# Fitting a helical minibinder to a DUF4783 domain

The target, a DUF4783 domain-containing protein from Bacteroidota: MVIRSMFSNKKTLFNSVAVFWVLSLMVLPQATQAQDQPTDSVDRIVVHALLNANADELSATFYEKIDLVLPKQKGMFSKSQSKFILMSFFREHKPESYVELSRNFSNGSKFVVGQLISGPHTYRICYLVKREEEQQVIYQFSIEE

The starting minibinder, 63 residues long: NEEKKKALEKILKDLEKKLKELAELESEAESDSDSDEERESLRRTRRFYRMQYDFIKKDLDAM

Predicted starting complex, target first:
């Protein structure tokens, strides 16, 4: 057995390892893409805030100014104005249950429809989420019958 | 789920009704020159409901 013959095979193995290493890197980035759309970030906060009547927690997901629509008040409001409007709504209409009905993605935005039960009332919850500087923030939020 | 689909279909019908009512109110506001602010508010509300309708319709069509 000539030692040169074994050395040539090892050079071939080095080339094969390099190709394999590059292919492994291409697969790994694809697996991490699933983390770019966590279903449990803003949406979990909204669910938790609604079920606990927590206007502070809910409004913390809002952009600086949002379209807010409630049964008795609608318009463009700041985050802090929206908090007080939501506090008033939750005080009068204690949330009892919430279920998400639908979600839809378009052009980097997420639109969510849910159903909130408070006493005899069934409310439609709708909100629009956009990505802002690595965060998901709400730009539109509505509670209507 | 069939229950969610039925709830969304009901919401879509309610939105269709609201959009028709808004179209009538916007037509009346054009005839009445009292307030530009009222006309703009009605237009914003219509755009808001149209957006909700379009998103829900897209989801229903995919179900």
């Amino acid at each position: 057995m000539v030692i040169r013959s074994m050395f040539s095979n090892k050079k071939t193995l080095f080339n094969s390892v390099a190709v394999f290493w590059v292919l492994s890197l291409m697969v790994l980035p694809q697996a991490t893409q699933a983390q770019d759309q966590p279903t449990d970030s803003v949406d979990r906060i909204v669910v938790h805030a609604l079920l606990n009547a927590n206007a502070d927690e809910l409004s913390a997901t809002f952009y600086e100014k949002i379209d807010l629509v409630l049964p008795k008040q609608k318009g463009m409001f700041s985050k802090s104005q929206s908090k007080f409007i939501l506090m008033s709504f939750f005080r009068e209409h204690k949330p009892e249950s919430y279920v998400e009905l639908s979600r839809n993605f378009s052009n980097g935005s997420k639109f969510v429809v849910g159903q909130l039960i408070s006493g005899p009332h069934t409310y439609r919850i709708c909100y629009l989420v956009k990505r802002e500087e690595e965060q998901q923030v709400i730009y539109q939020f509505s509670i209507e019958e | 789920n069939e229950e969610k689909k039925k709830a969304l279909e009901k919401i879509l019908k309610d939105l269709e009704k609201k959009l028709k009512e808004l179209a009538e109110l916007e037509s009346e506001a054009e005839s009445d020159s009292d307030s530009d602010e009222e006309r703009e508010s009605l237009r914003r509300t219509r755009r808001f409901y149209r957006m909700q309708y379009d998103f829900i319709k897209k989801d229903l069509d995919a179900m």

The site lies across the target's beta strands, where hydrophobic L101, F111, V113 and C126 sit among polar S102, N104 and S142 and charged R124 and E144. The binder lays its first helix beside target L101 and its second across the sheet.

All structures and binding outcomes here come from computation, and none has been measured. Each round makes one or two replacements in the binder and compares the result with the parent, the best design so far.

## The contacts around target F111

Problem: Round 1 changes F to T at position 55, in the second helix. F55 rests against target N104, S106 and F111, with a backbone hydrogen bond to N104. What does this do to the predicted strength of the complex?

Solution: It strengthens the modelled complex, and T55 is carried forward. Threonine touches target S102, R103, N104 and F111, and the backbone hydrogen bond moves to S102. The smaller side chain may let the helix settle against this strand.

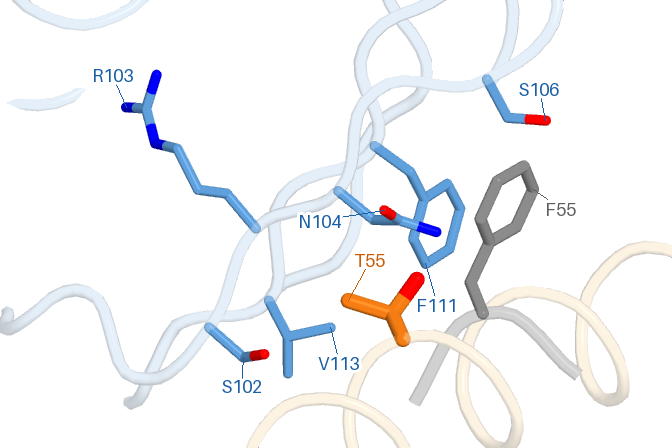
F to T at position 55, with the old side chain gray, the new one orange, and target residues including S102, N104 and F111 blue. These views use one predicted model apiece and draw its polar contacts as dashes; the text counts only contacts that most of the models share.

Problem: Round 2 changes Q to E at position 52, where the glutamine contacts target F111 and C126 and hydrogen-bonds to R124. True or false: this is predicted to favor binding over the parent.

Solution: False; predicted binding suffers badly, so the parent stands. E52 forms a salt bridge with target R124 but sits near the negative E144, and binder T55 loses its backbone hydrogen bond. Repulsion probably outweighs the new attraction.

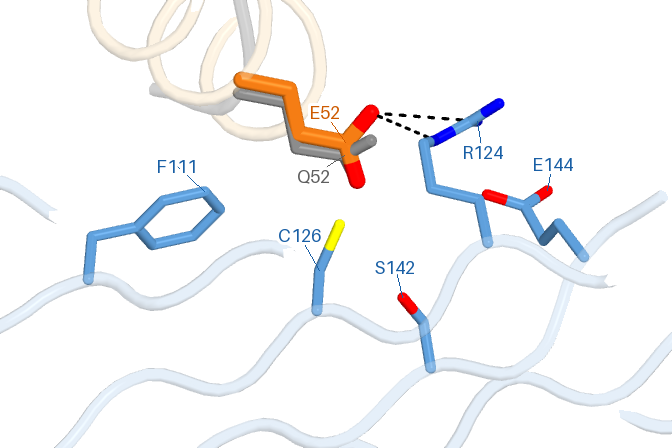
Q to E at position 52, beside target F111, R124 and E144.

## The first helix and target L101

Problem: Round 3 changes K to R at position 4. The lysine lies against target L101 and hydrogen-bonds to its backbone. Does the variant show enhanced predicted affinity?

Solution: Yes, the prediction improves, and R4 joins the parent. Arginine keeps both interactions, while binder A7 regains a contact with target L101. Its broader charged tip may suit the backbone better, though the contacts change too little to say.

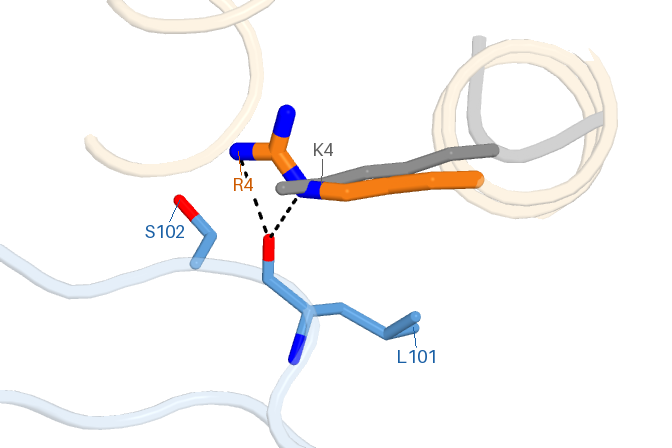
K to R at position 4, with target L101 and S102.

Problem: Round 4 combines A to N at position 7 with K to H at position 58, in the second helix. A7 touches target L101, and K58 hydrogen-bonds to target N104. What happens to the strength of the modelled complex?

Solution: Computed strength falls sharply, and neither is kept. N7 finds a hydrogen bond to target Q115, but H58 only grazes N104. Binder R4 and I11 also lose their packing against target L101 and R124, respectively. Either replacement could be responsible.

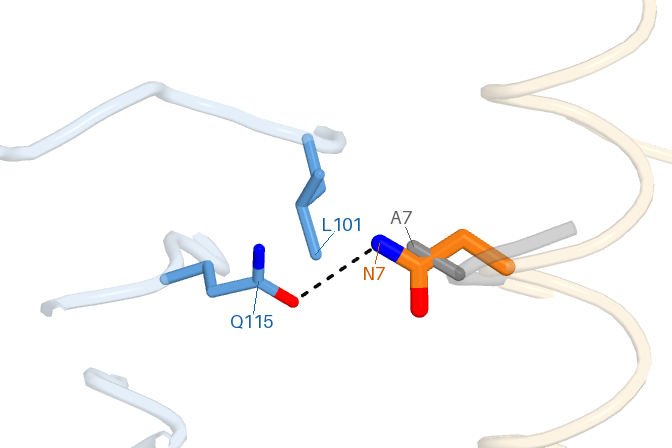
A to N at position 7, near target L101 and Q115.

Problem: Round 5 changes L to V at position 8 and I to E at position 11. L8 leans on target L101, and I11 on target R124. True or false: the pair is expected to favor binding.

Solution: False; it disfavors predicted binding and is dropped. E11 adds a salt bridge to target R124, but V8 has no lasting contact, and binder R4 and A7 let go of target L101. Losing that patch plausibly costs more than the salt bridge returns.

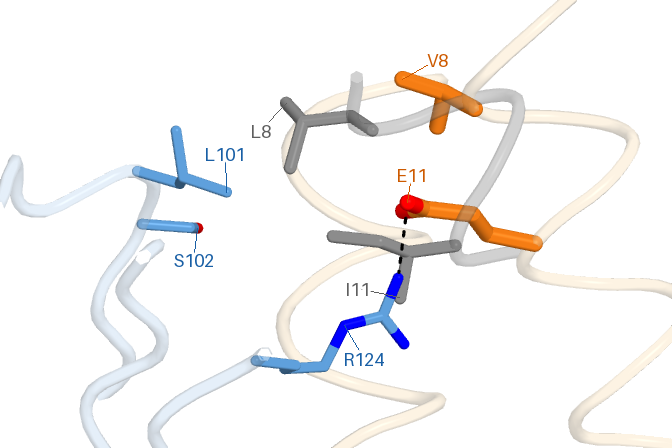
L to V at position 8 and I to E at position 11, with target L101, S102 and R124.

Problem: Round 6 changes only I to T at position 11, the residue against target R124. How does the predicted strength of the complex respond?

Solution: The modelled complex weakens, so I11 stays. Threonine still touches target R124, and no lost contact explains the decline. Isoleucine may cover the hydrocarbon stem of that arginine better than a polar residue does.

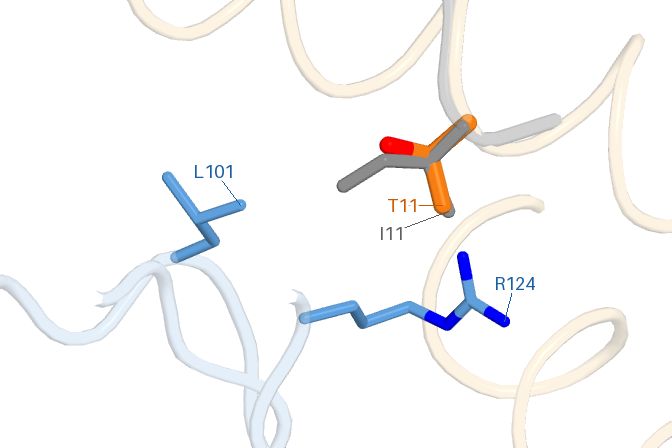
I to T at position 11, with target L101 and R124.

Problem: Round 7 changes E to Q at position 9, a first-helix residue with no regular partner on the target. Is computed affinity enhanced?

Solution: No, it is predicted to be comparable, and the parent is retained. Q9 also stays clear of the target, which probably makes the lost charge unimportant.

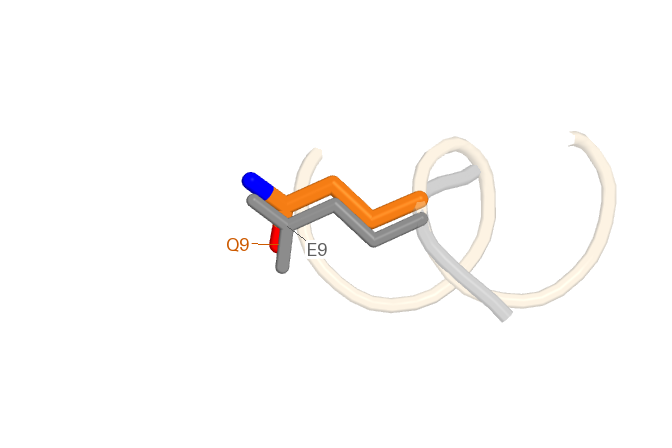
E to Q at position 9, with no target residue near enough to draw.

## Along the second helix

Problem: Round 8 changes F to Y at position 48, whose ring meets target F111, Q140 and S142. True or false: the added hydroxyl favors modelled binding.

Solution: False; predicted binding is essentially unaffected, and F48 remains. Tyrosine hydrogen-bonds to target S142 but gives up F111 and Q140, apparently an even trade.

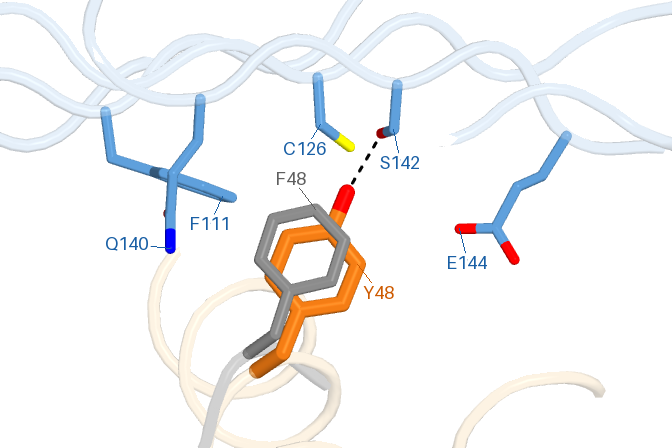
F to Y at position 48, among target F111, Q140 and S142.

Problem: Round 9 changes T to F at position 45, which just brushes target K74. Does the variant have higher predicted affinity than the parent?

Solution: No, the two are computed to be similar, and T45 stays. The ring reaches target V69 and K74, and binder R44 and M51 gain contacts, while binder A7 loses target L101. Extra contact at this margin seems to add little.

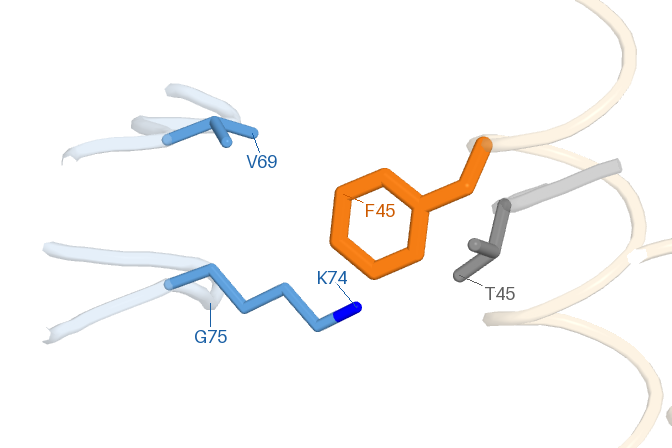
T to F at position 45, beside target V69, K74 and G75.

Problem: Round 10 changes S to G at position 33, in the loop, and D to K at position 54, in the second helix. Neither original residue consistently reaches the target. What does the pair do to predicted binding strength?

Solution: Nothing notable in the prediction, and neither is adopted. Both new residues remain out of contact, which likely explains why even a charge reversal is tolerated.

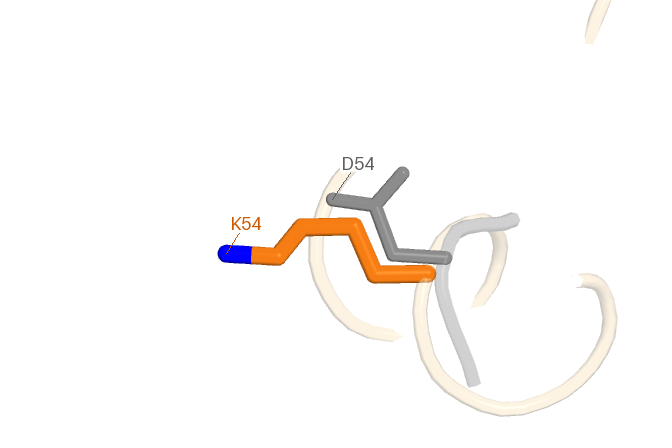
D to K at position 54, with no target residue close enough to show.

Problem: Round 11 changes M to F at position 51, where methionine sits against target F111. True or false: an aromatic ring here is predicted to favor binding.

Solution: False; modelled binding is weaker, and M51 is retained. F51 touches the same target residue, so the contacts offer no explanation. A rigid ring may fit this parent less easily than flexible methionine.

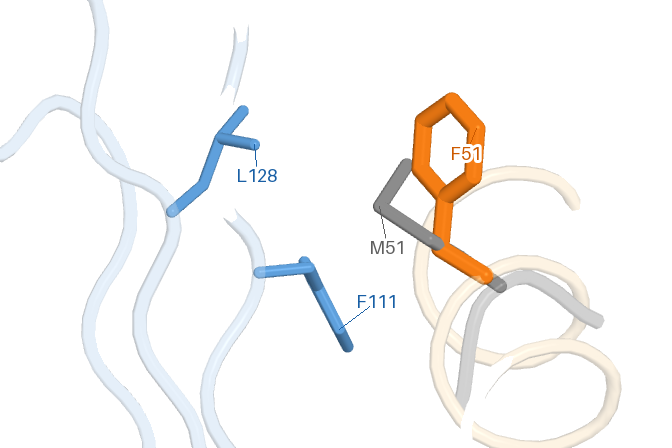
M to F at position 51, with target F111 and L128.

Problem: Round 12 changes F to T at position 48 and T to N at position 55. F48 covers target F111, Q140 and S142, while T55 touches target S102 through N104 and F111, with a backbone hydrogen bond to S102. Is predicted affinity enhanced?

Solution: No, computed affinity is greatly diminished, and both are discarded. T48 merely skims target D67. N55 keeps target F111 and shifts its backbone hydrogen bond to N104, which loses its bond to binder K58. Reduced packing is a likely cause, but the two effects cannot be separated.

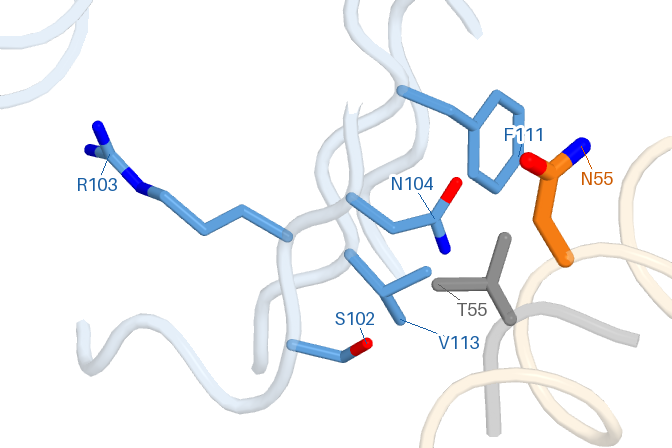
T to N at position 55, with target S102, N104 and F111.

## Across the sheet, from target L101 to E144

Problem: Round 13 changes L to I at position 8, a first-helix contact with target L101. What does this isomer do to the strength of the modelled complex?

Solution: It weakens the predicted complex severely, so L8 stays. I8 makes no stable contact, binder R4 and A7 stop packing against target L101, and binder T55 loses its backbone hydrogen bond. Isoleucine, like valine, branches right beside the backbone, a shape that may not reach where leucine does.

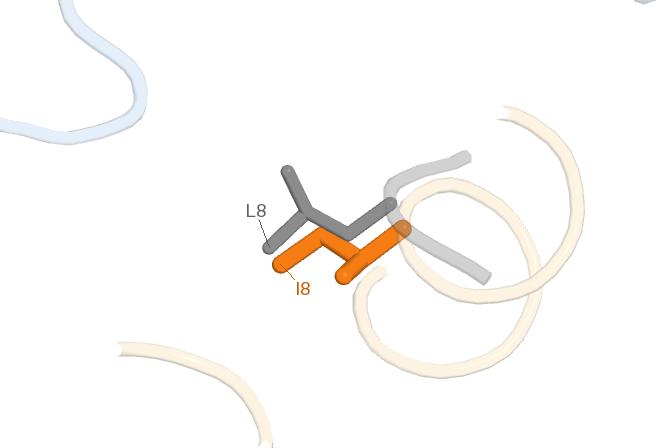
L to I at position 8, with the old binder overlaid on the new pose and no target residue near enough to draw.

Problem: Round 14 pairs Y to R at position 49 with Q to E at position 52, both in the second helix. Y49 touches and hydrogen-bonds to target E144, while Q52 contacts target F111 and C126 and hydrogen-bonds to R124. True or false: together they are expected to favor binding.

Solution: True; predicted binding improves, and both enter the parent. R49 forms a salt bridge with target E144 and a hydrogen bond with S142, although it lies near the positive R124. E52 keeps the old packing and forms a salt bridge with target R124.

E52 was strongly unfavorable in round 2, so R49 probably offsets its repulsion from target E144, completing a cluster of two positive and two negative charges. R49 is not tested alone, leaving its separate contribution unknown.

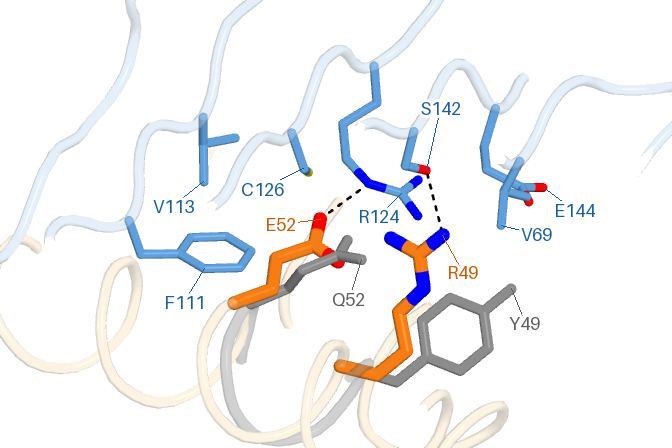
Y to R at position 49 and Q to E at position 52, with target R124, S142 and E144.

Problem: Round 15 changes E to D at position 26, a first-helix residue off the interface, and D to T at position 59, in the second helix. D59 hydrogen-bonds to target S102. Does modelled affinity rise?

Solution: No, the prediction is comparable, and the parent is unchanged. D26 stays out of contact, while T59 rests against target S102 and preserves the hydrogen bond. That bond may matter more than the charge.

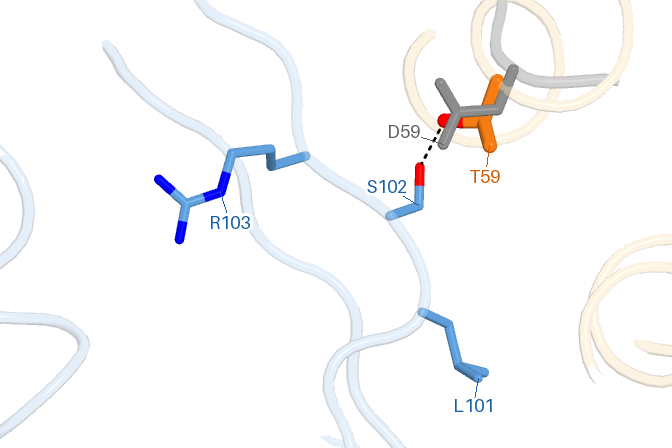
D to T at position 59, near target L101, S102 and R103.

Problem: Round 16 combines L to V at position 8 with F to Y at position 48. L8 touches target L101, and F48 now meets target F111, C126, Q140 and S142. What happens to the complex's predicted strength?

Solution: Computed strength drops steeply, and the pair is rejected. No reliable binding arrangement emerges, so new contacts cannot be assigned. Rounds 5 and 13 cast suspicion on losing L8, but tyrosine could also behave differently in this parent.

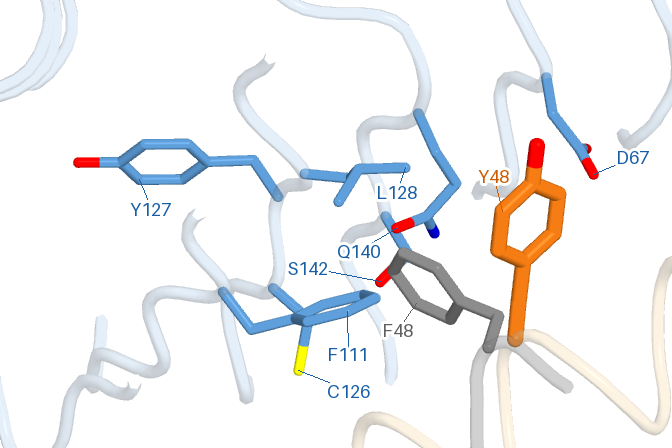
F to Y at position 48, with target F111, C126, Q140 and S142.

Problem: Round 17 changes M to F at position 51 in the current parent, where methionine touches target F111 and L128. True or false: this favors predicted binding.

Solution: False; modelled binding is about the same, and M51 stays. F51 keeps both contacts and adds target S106 and S109. These may offset whatever cost the ring carried in round 11.

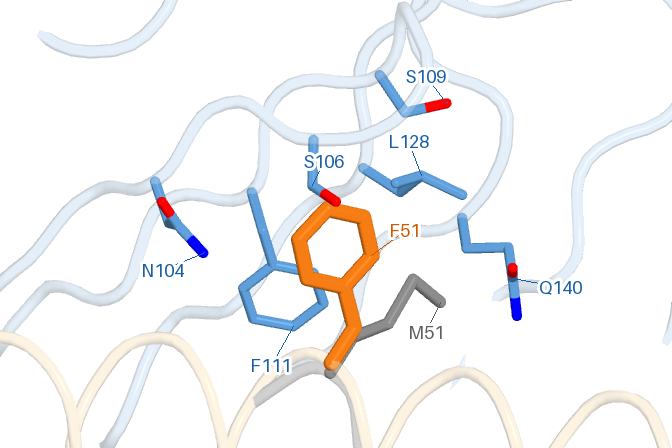
M to F at position 51, among target S106, S109, F111 and L128.

## The interface as a whole

The best design comes from round 14 and is predicted to bind far better than the start. It carries K to R at position 4, Y to R at position 49, Q to E at position 52 and F to T at position 55.

Its sequence: NEERKKALEKILKDLEKKLKELAELESEAESDSDSDEERESLRRTRRFRRMEYDTIKKDLDAM

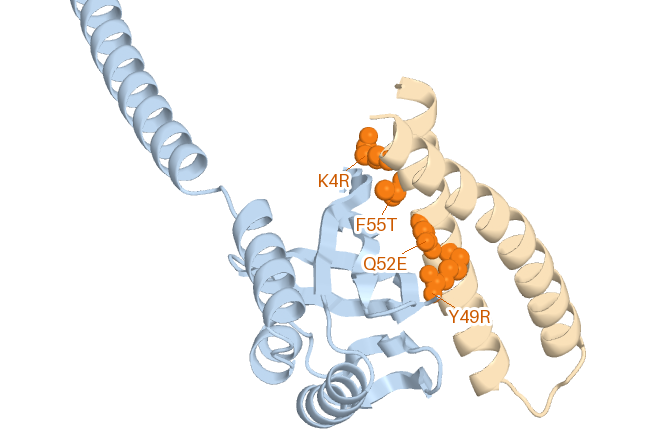
The final complex, with the target pale blue, the binder pale orange and side chains that differ from the start as orange spheres.

On the binder's first helix, the predictions favor R4 and L8 against target L101, and hydrophobic I11 against target R124. Every variant with valine or isoleucine at position 8 fares worse, as does each with a polar residue at position 11.

On the second helix, they favor an aromatic ring at position 48 and methionine at 51 around target F111. Phenylalanine at 51 is at best neutral. Compact T55 suits the target strand from S102 to N104, accompanied by hydrogen-bonding residues at binder positions 58 and 59. Binder I56 contacts target V113 and binder R44 pairs with target D67, though neither position is varied.

Facing target R124 and E144, the predictions favor a complementary pair, binder E52 with R49, and disfavor that glutamate alone. They give little reward for extra bulk at the margin or replacements away from the site, and they disfavor designs that gain a polar contact while giving up packing on target L101.